The site on this cupin type-2 domain-containing protein poses a problem of mixed chemistry. Its loops and helices set tryptophans, histidines and a tyrosine among charged and amide side chains, so a binder must cover aromatic surfaces while leaving the neighbouring polar groups with water or a hydrogen-bonding partner.

Target sequence: MSSKEITHHRWSDIPRETVSHMIDRKIITGDGIMIAQIFLKQGAIVPRHQHHNEQVTYILEGRLRFFLGEDETRVVDVGAGEVLHIPAWAWHKAEALEDTLDVDVFSPPRQDWLDKTDDYLRQGNR

The binder is an antibody Fv with a heavy chain (HC) and a light chain (LC), each numbered sequentially.

Starting design: VH: QVQLVQSGAEVKKPGASVKVSCKAFGYIFTYYLIHWVRQAPGQGLEWVGWINPFDGDTNYAQKFQGRVTMTRDTSISTAYMELSRLRSDDTAVYYCARQGDGIIRLDIWGQGTMVTVSS VL: DIQMTQSPSSVSASVGDRVTIACRASESISKYLNWYQQRPGKAPQLLIYAASTLQSGVPSRFSGSGSGTDFTLTINSLQPEDFATYYCQQGYRSPLTFGGGTKLEIK

Predicted structure:
């Protein structure tokens, strides 16, 4: 796709991909930035991981509990209307305390999601 | 093609220093951590540390603290490892490797640089 | 530090054999375990990460399993190019630690 084209998308038209039994996502990506909707059932686990992408997490509905750092010692609950900024290479894990609609922004785009090489994220909820 | 290319073999006397280079190709150098791992002849793999090329932050194995310095030059996509006060048991192949996303995994390795320390 | 113990230290096998290599962590590392192959005179190459995920381009005869402290690498139908040394490595936290290696030799 040409980087000069302005495109309009409706989330209802975006395919919903199953990540695991408890987590789905929808992805819209450009060249330098990705935005995604993440659908988490209560109790869903996003396993502890780190990545080169800078991330902003904006919770639209529900509540996620984040475990931050290599040792998971800092705990932050992020509820509807709240934002968490995750720098590149920062360790993070998340648990959905309720059914949650999470909007994530990544820069650069999560190439592992586009290539489907993110199996490490799928193992926590199987 | 993603690859890491290292500088050539070095022969040093005890007490000297060595500086090994690692040039990155085919990806954005500042986005990924670079690790250094060494292997003495006939032995296993030993982690030396990592550098974040974006900001120059480093993390060294305790064994090497005070003797190793990792740096980078982002203008030429090159990481460096300098090991000082060399001794004979520093004789090893020194590898640079890129950290992939997710868990700590080393997905791209340089070809290795043999450093020989002999009196 | 998380210590990684591999067994056996060496194994002799024939082309076509099935080989299993074990790796044990001194504490739970969840599924944060990677396997590397090192052919003689070459750099290590990532084979498997996160216990069971094959790195791109790795043949399907390689498989990994395990969680917690006990992990295995299995090579089905051994090929001539598989004669190498195999290392496990925990990817759970710093400092990175490797197993002592398993040398796979032709019988």
């Amino acid at each position: 796709m040409s980087s000069k084209e302005i495109t309009h998308h409706r989330w209802s038209d975006i395919p919903r991909e199953t990540v695991s039994h408890m987590i789905d996502r929808k992805i819209i990506t450009g060249d330098g930035i990705m935005i995604a909707q993440i659908f988490l059932k209560q109790g869903a686990i996003v396993p502890r991981h780190q990545h080169h992408n800078e991330q902003v997490t904006y919770i639209l509905e529900g509540r996620l509990r984040f475990f931050l750092g290599e040792d998971e010692t800092r705990v932050v609950d992020v509820g509807a209307g709240e934002v968490l900024h995750i720098p590149a290479w920062a360790w993070h894990k998340a648990e959905a305390l309720e059914d949650t609609l999470d909007v994530d922004v990544f820069s650069p785009p999560r190439q592992d999601w586009l290539d489907k090489t993110d199996d490490y994220l799928r193992q926590g909820n199987r | 093609q993603v690859q890491l290319v290292q500088s050539g073999a070095e022969v040093k006397k005890p007490g000297a220093s060595v500086k090994v280079s690692c040039k990155a190709f085919g990806y954005i150098f500042t986005y990924y951590l670079i690790h250094w791992v060494r292997q003495a002849p006939g032995q296993g793999l030993e982690w030396v540390g990592w550098i974040n090329p974006f900001d120059g932050d480093t993390n060294y194995a305790q064994k090497f603290q005070g003797r190793v310095t990792m740096t980078r030059d982002t203008s030429i996509s090159t990481a460096y490892m300098e090991l000082s006060r060399l001794r004979s048991d520093d004789t090893a192949v020194y590898y640079c490797a890129r950290q992939g996303d997710g868990i700590i995994r080393l997905d791209i390795w340089g070809q290795g640089t043999m450093v020989t320390v002999s009196s | 530090d998380i210590q990684m113990t591999q067994s056996p230290s060496s194994v002799s096998a024939s082309v076509g054999d099935r080989v299993t290599i074990a790796c044990r962590a001194s504490e739970s590392i969840s599924k944060y375990l990677n396997w590397y192959q090192q052919r003689p005179g070459k750099a290590p190459q990532l084979l498997i990460y996160a216990a069971s995920t094959l790195q791109s381009g790795v043949p399907s005869r390689f498989s990994g399993s395990g969680s917690g402290t006990d992990f295995t690498l299995t090579i089905n139908s051994l090929q001539p190019e598989d004669f190498a040394t195999y290392y496990c490595q925990q990817g759970y936290r710093s400092p990175l630690t490797f197993g002592g290696g398993t040398k796979l030799e032709i019988k």

Nothing here has been measured: all structures and all effects on binding are a model's predictions.

At the start, HC Tyr31, Tyr32, Leu33 and Asp101 gather around target His52 and Trp89, while HC Gln99 and Gly102 hydrogen-bond to target Gln50. LC Tyr32 and Tyr92 engage target Arg48. Each variant is made from the best design so far, called the baseline, and is compared with it.

The variant combining HC Ile104Thr and LC Tyr32Glu is predicted to bind the target worse. HC Thr104 trades packing against target Trp91 for a hydrogen bond to Gln50. LC Glu32 forms a salt bridge with target Arg48 but gives up the tyrosine's bond to that residue's backbone. Hydrogen bonds elsewhere to target His52, Gln50 and Thr117 disappear. The new polar contacts apparently fail to repay these losses, though neither substitution can be blamed alone.

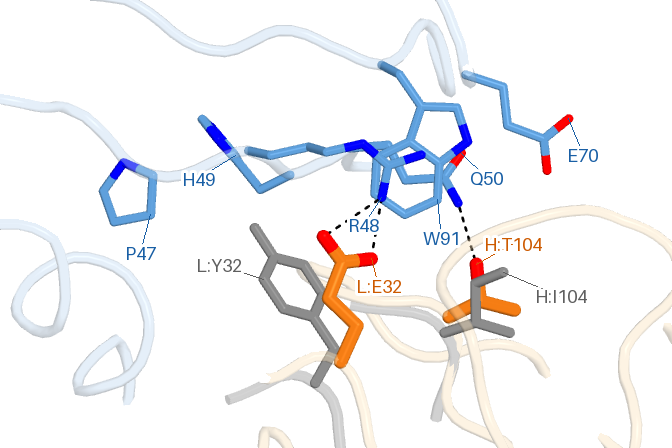
LC Tyr32Glu and HC Ile104Thr near target Arg48, Gln50 and Trp91, with old side chains gray, new ones orange and target residues blue. Only one of the repeated predictions is pictured each time, with dashes for its possible hydrogen bonds; only those that persist from model to model count as bonds in the text.

Predicted binding by the LC Gly91Asp variant trails the baseline by a wide margin. The glycine only grazes target Arg48 and Trp91, and the variant cannot be placed reliably on the target. A charged side chain may be hard to accommodate where there was none, but no contacts are available to confirm this.

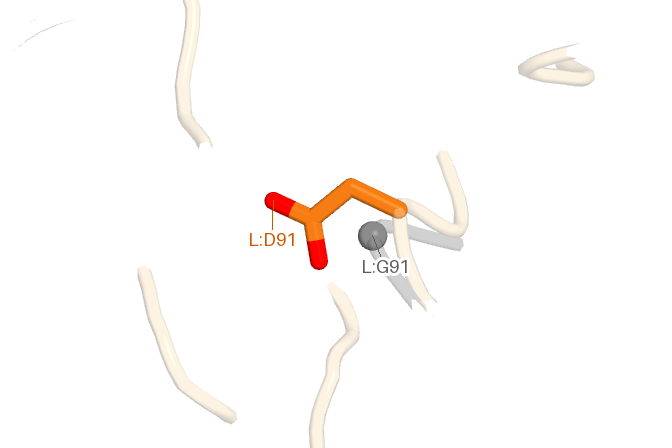
LC Gly91Asp, with the variant laid onto the earlier design's pose.

Per the model, LC Tyr32Phe probably lowers affinity sharply. The tyrosine lies against target Arg48 and hydrogen-bonds to its backbone, whereas phenylalanine offers the ring without the hydroxyl. That bond may matter in this setting, although the variant's binding geometry is too uncertain to tell.

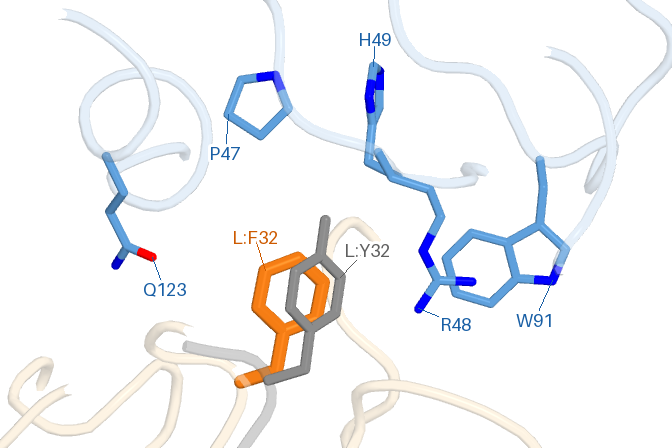
LC Tyr32Phe beside target Pro47, Arg48 and His49.

Judged against the baseline, the HC Leu33Pro variant has a looser predicted hold. Proline rests against target Trp89 as leucine does, but neighbouring HC Tyr32 loses its hydrogen bond to target His52. Proline's constrained backbone may disturb the loop. The starting design remains the baseline.

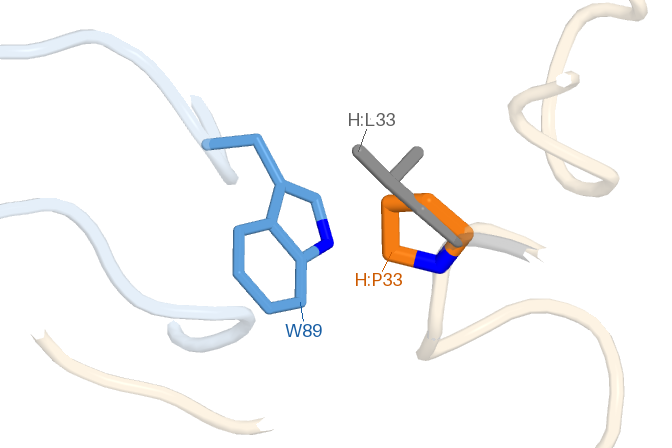
HC Leu33Pro beside target Trp89.

The HC Asp101Met variant is expected to bind more tightly than the baseline. Aspartate hydrogen-bonds to the side chain and backbone of target His52. Methionine forfeits both bonds, keeps the packing against target His51 and His52, and reaches Asp112. HC Tyr31 loses its backbone bond to target Trp89, and HC Tyr32 leaves target His52. In return, HC Asn52 meets target Trp89, HC Ile103 meets target Tyr120, and the LC Gly91 backbone bonds to target Arg48. A flexible, nonpolar side chain seems to permit a better fit across the interface, and the substitution is carried forward.

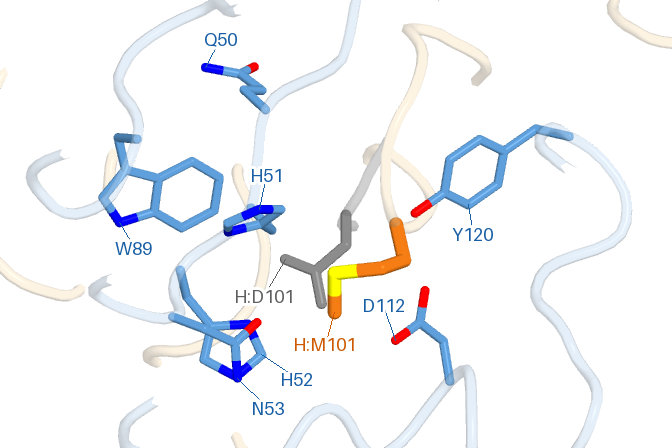
HC Asp101Met among target His51, His52, Asp112 and Tyr120.

With HC Asn52Gly and LC Tyr92Phe together, computed binding is much worse. In the baseline, HC Asn52 touches target Trp89, and LC Tyr92 holds target Arg48 through packing and a backbone hydrogen bond. No dependable pose emerges for the variant. Glycine removes a contacting side chain and phenylalanine removes a hydroxyl, but their effects cannot be separated.

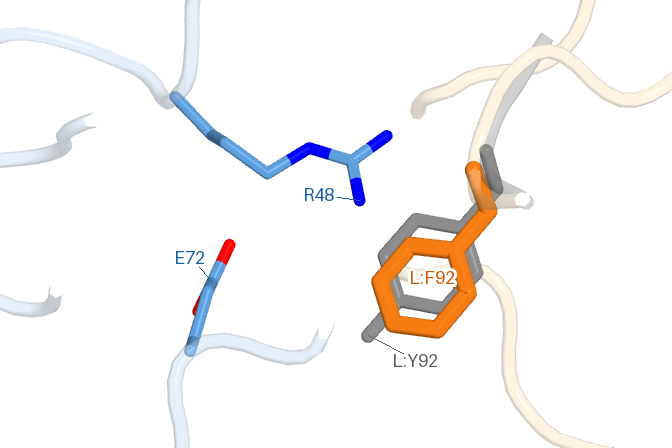
LC Tyr92Phe near target Arg48 and Glu72.

The variant pairing HC Leu33Ile with LC Tyr32Phe is predicted to bind better. Isoleucine preserves the contact with target Trp89, while phenylalanine loses the bond to the target Arg48 backbone and only brushes that residue. HC Met101 now also reaches target Tyr120. LC Tyr32Phe alone is strongly disfavoured in the starting design, so its effect seems to depend on context: HC Met101, HC Ile33 or both may make the hydroxyl dispensable. Both substitutions enter the baseline, with neither credited alone.

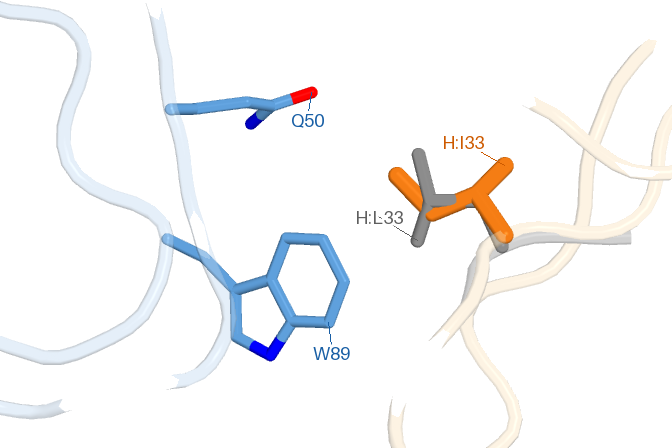
HC Leu33Ile near target Gln50 and Trp89.

Modelled binding by the variant with HC Tyr31Trp and HC Gly102Trp falls far behind the baseline. HC Trp31 keeps the contacts with target His52 and Pro108. HC Trp102 retains the backbone bond to target Gln50, adds a hydrogen bond to Asp112, and spreads over Asp112, Thr117, Asp118 and Tyr120. However, HC Met101 loses target His51, His52 and Tyr120. The added bulk plausibly displaces a more useful neighbour, though either tryptophan could contribute.

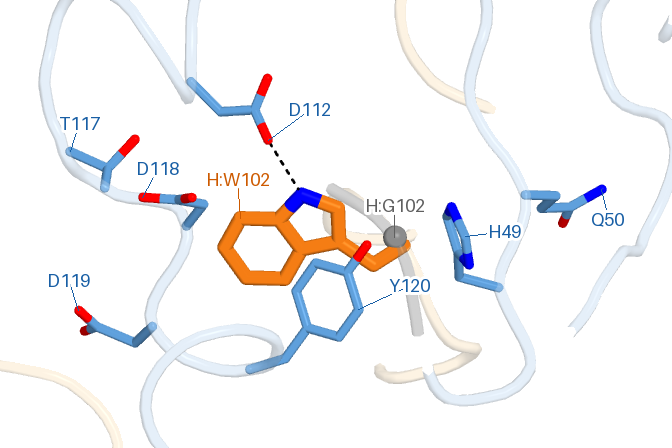
HC Gly102Trp among target Gln50, Asp112, Thr117, Asp118 and Tyr120.

According to the model, combining HC Tyr32Val with LC Lys31Thr probably reduces affinity greatly. In the baseline, the tyrosine scarcely reaches target Trp89 and the lysine has no persistent target contact. The variant has no trustworthy pose, and these sparse contacts do not explain the loss.

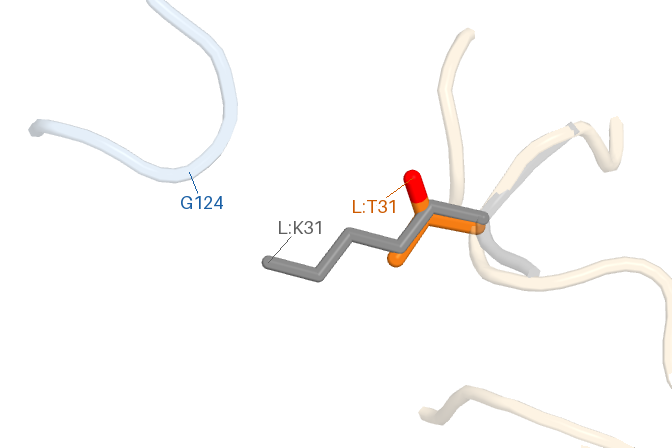
LC Lys31Thr near target Gly124, with the variant laid onto the earlier design's pose.

Compared with the baseline, the HC Met101Asp reversion has a far looser predicted grip. It removes the side chain spanning target His51, His52, Asp112 and Tyr120, and the resulting complex cannot be modelled with confidence. The result supports a preference for methionine over a short, charged residue here.

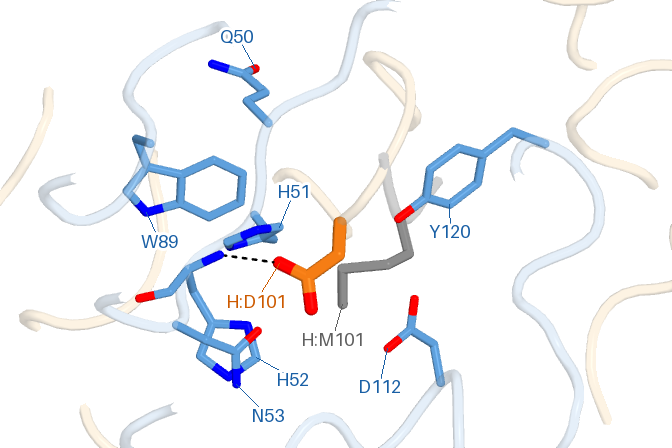
HC Met101Asp among target His51, His52, Asp112 and Tyr120.

The variant carrying HC Asn52Ser and HC Arg105Thr is expected to bind much less tightly. The asparagine lies against target Trp89, while the arginine only skims target Tyr120. Where their replacements sit is uncertain. Both variants that shorten HC Asn52 fare badly, which suggests that it matters, but each includes another substitution.

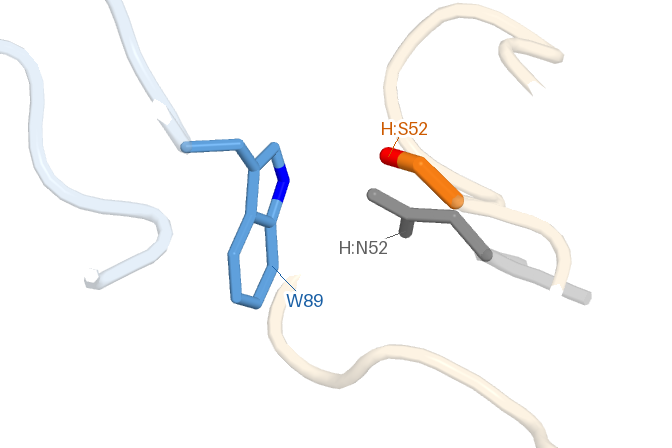
HC Asn52Ser beside target Trp89.

For HC Met101Asp together with HC Gly102Val, the computed verdict is weaker binding. Aspartate restores its hydrogen bonds to target His52, and valine keeps the backbone bond to target Gln50 while touching Tyr120. The pose shifts: HC Tyr31 and Tyr32 recover their original hydrogen bonds, but HC Asn52 leaves target Trp89, and HC Ile103 and LC Tyr49 leave target Tyr120. Packing again seems worth more than these bonds. The loss is smaller than with the reversion alone, so valine may partly compensate.

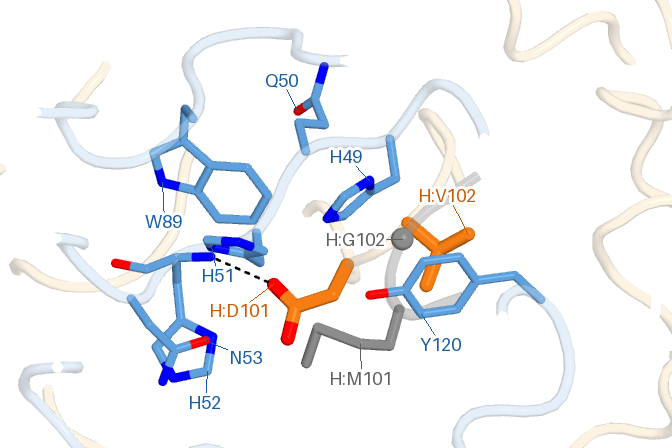
HC Met101Asp and HC Gly102Val near target Gln50, His51, His52 and Tyr120.

The model indicates that HC Tyr31Ser probably lowers affinity steeply. Tyrosine packs against target His52 and Pro108. Serine still touches His52 and adds hydrogen bonds to it, but no longer reaches Pro108, and the LC Gly91 backbone loses its bond to target Arg48. A broad ring may seat the binder in a way that a small polar group cannot.

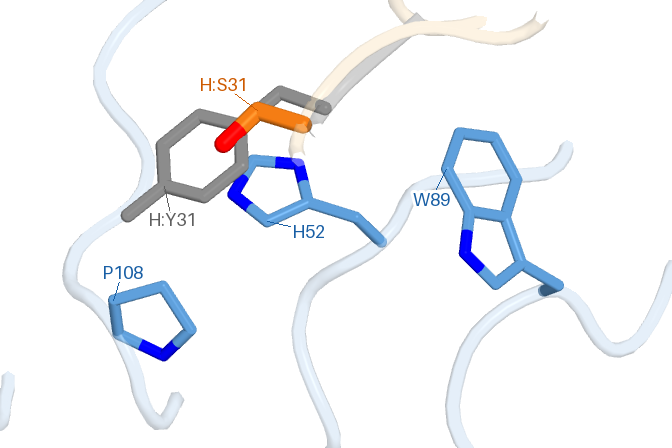
HC Tyr31Ser near target His52, Trp89 and Pro108.

Predicted binding by the HC Met101Trp variant lags far behind the baseline. Tryptophan retains target His51, His52 and Asp112 and adds Asn53, Trp89, Arg110 and Gln111. It lacks methionine's contact with target Tyr120, however, and LC Tyr49 loses that residue too. The rigid ring touches more of the target but apparently fits less well.

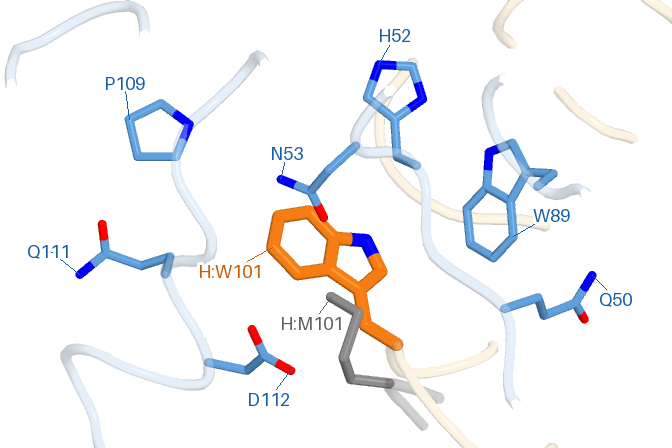
HC Met101Trp among target His52, Asn53, Trp89, Gln111 and Asp112.

The best design overall carries HC Leu33Ile, HC Asp101Met and LC Tyr32Phe. It is predicted to bind far better than the starting design, and its interface is modelled with confidence.

Final design: VH: QVQLVQSGAEVKKPGASVKVSCKAFGYIFTYYIIHWVRQAPGQGLEWVGWINPFDGDTNYAQKFQGRVTMTRDTSISTAYMELSRLRSDDTAVYYCARQGMGIIRLDIWGQGTMVTVSS VL: DIQMTQSPSSVSASVGDRVTIACRASESISKFLNWYQQRPGKAPQLLIYAASTLQSGVPSRFSGSGSGTDFTLTINSLQPEDFATYYCQQGYRSPLTFGGGTKLEIK

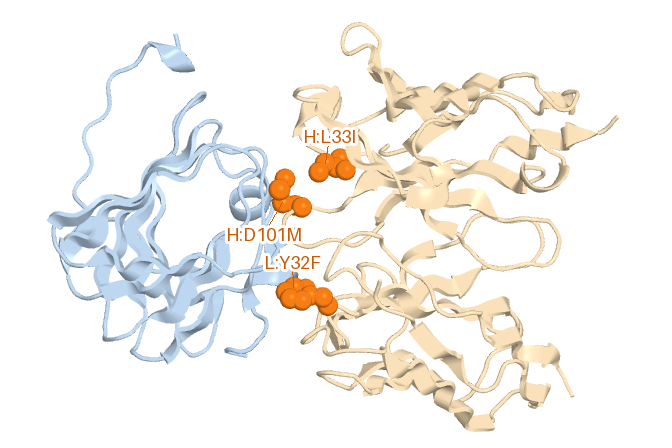
The final complex, with the target pale blue, the binder pale orange and the side chains that differ from the start as orange spheres.

The predictions favour a binder that packs closely against the target's rings. HC position 101 does best with flexible, nonpolar methionine, which spans target His51, His52, Asp112 and Tyr120, and HC position 31 with a tyrosine ring over target His52 and Pro108. Around them, HC Ile33 and Asn52 meet target Trp89, HC Ile104 meets target Trp91, and HC Ile103 and LC Tyr49 meet target Tyr120. Polar anchoring comes from HC Gln99 and the HC Gly102 backbone at target Gln50, the LC Gly91 and Tyr92 backbones at target Arg48, and LC Thr53 at target Gln123. Phenylalanine at LC position 32 is favoured only in the company of the two HC substitutions.

The predictions disfavour aspartate or tryptophan at HC 101, serine at HC 31, proline at HC 33 and aspartate at LC 91. Paired substitutions also suggest caution in shortening HC Asn52 or Tyr32 and in placing a very large residue at HC 102. On this surface, extra hydrogen bonds or contacts are not expected to help when they cost the packing around target His52, Trp89 and Tyr120.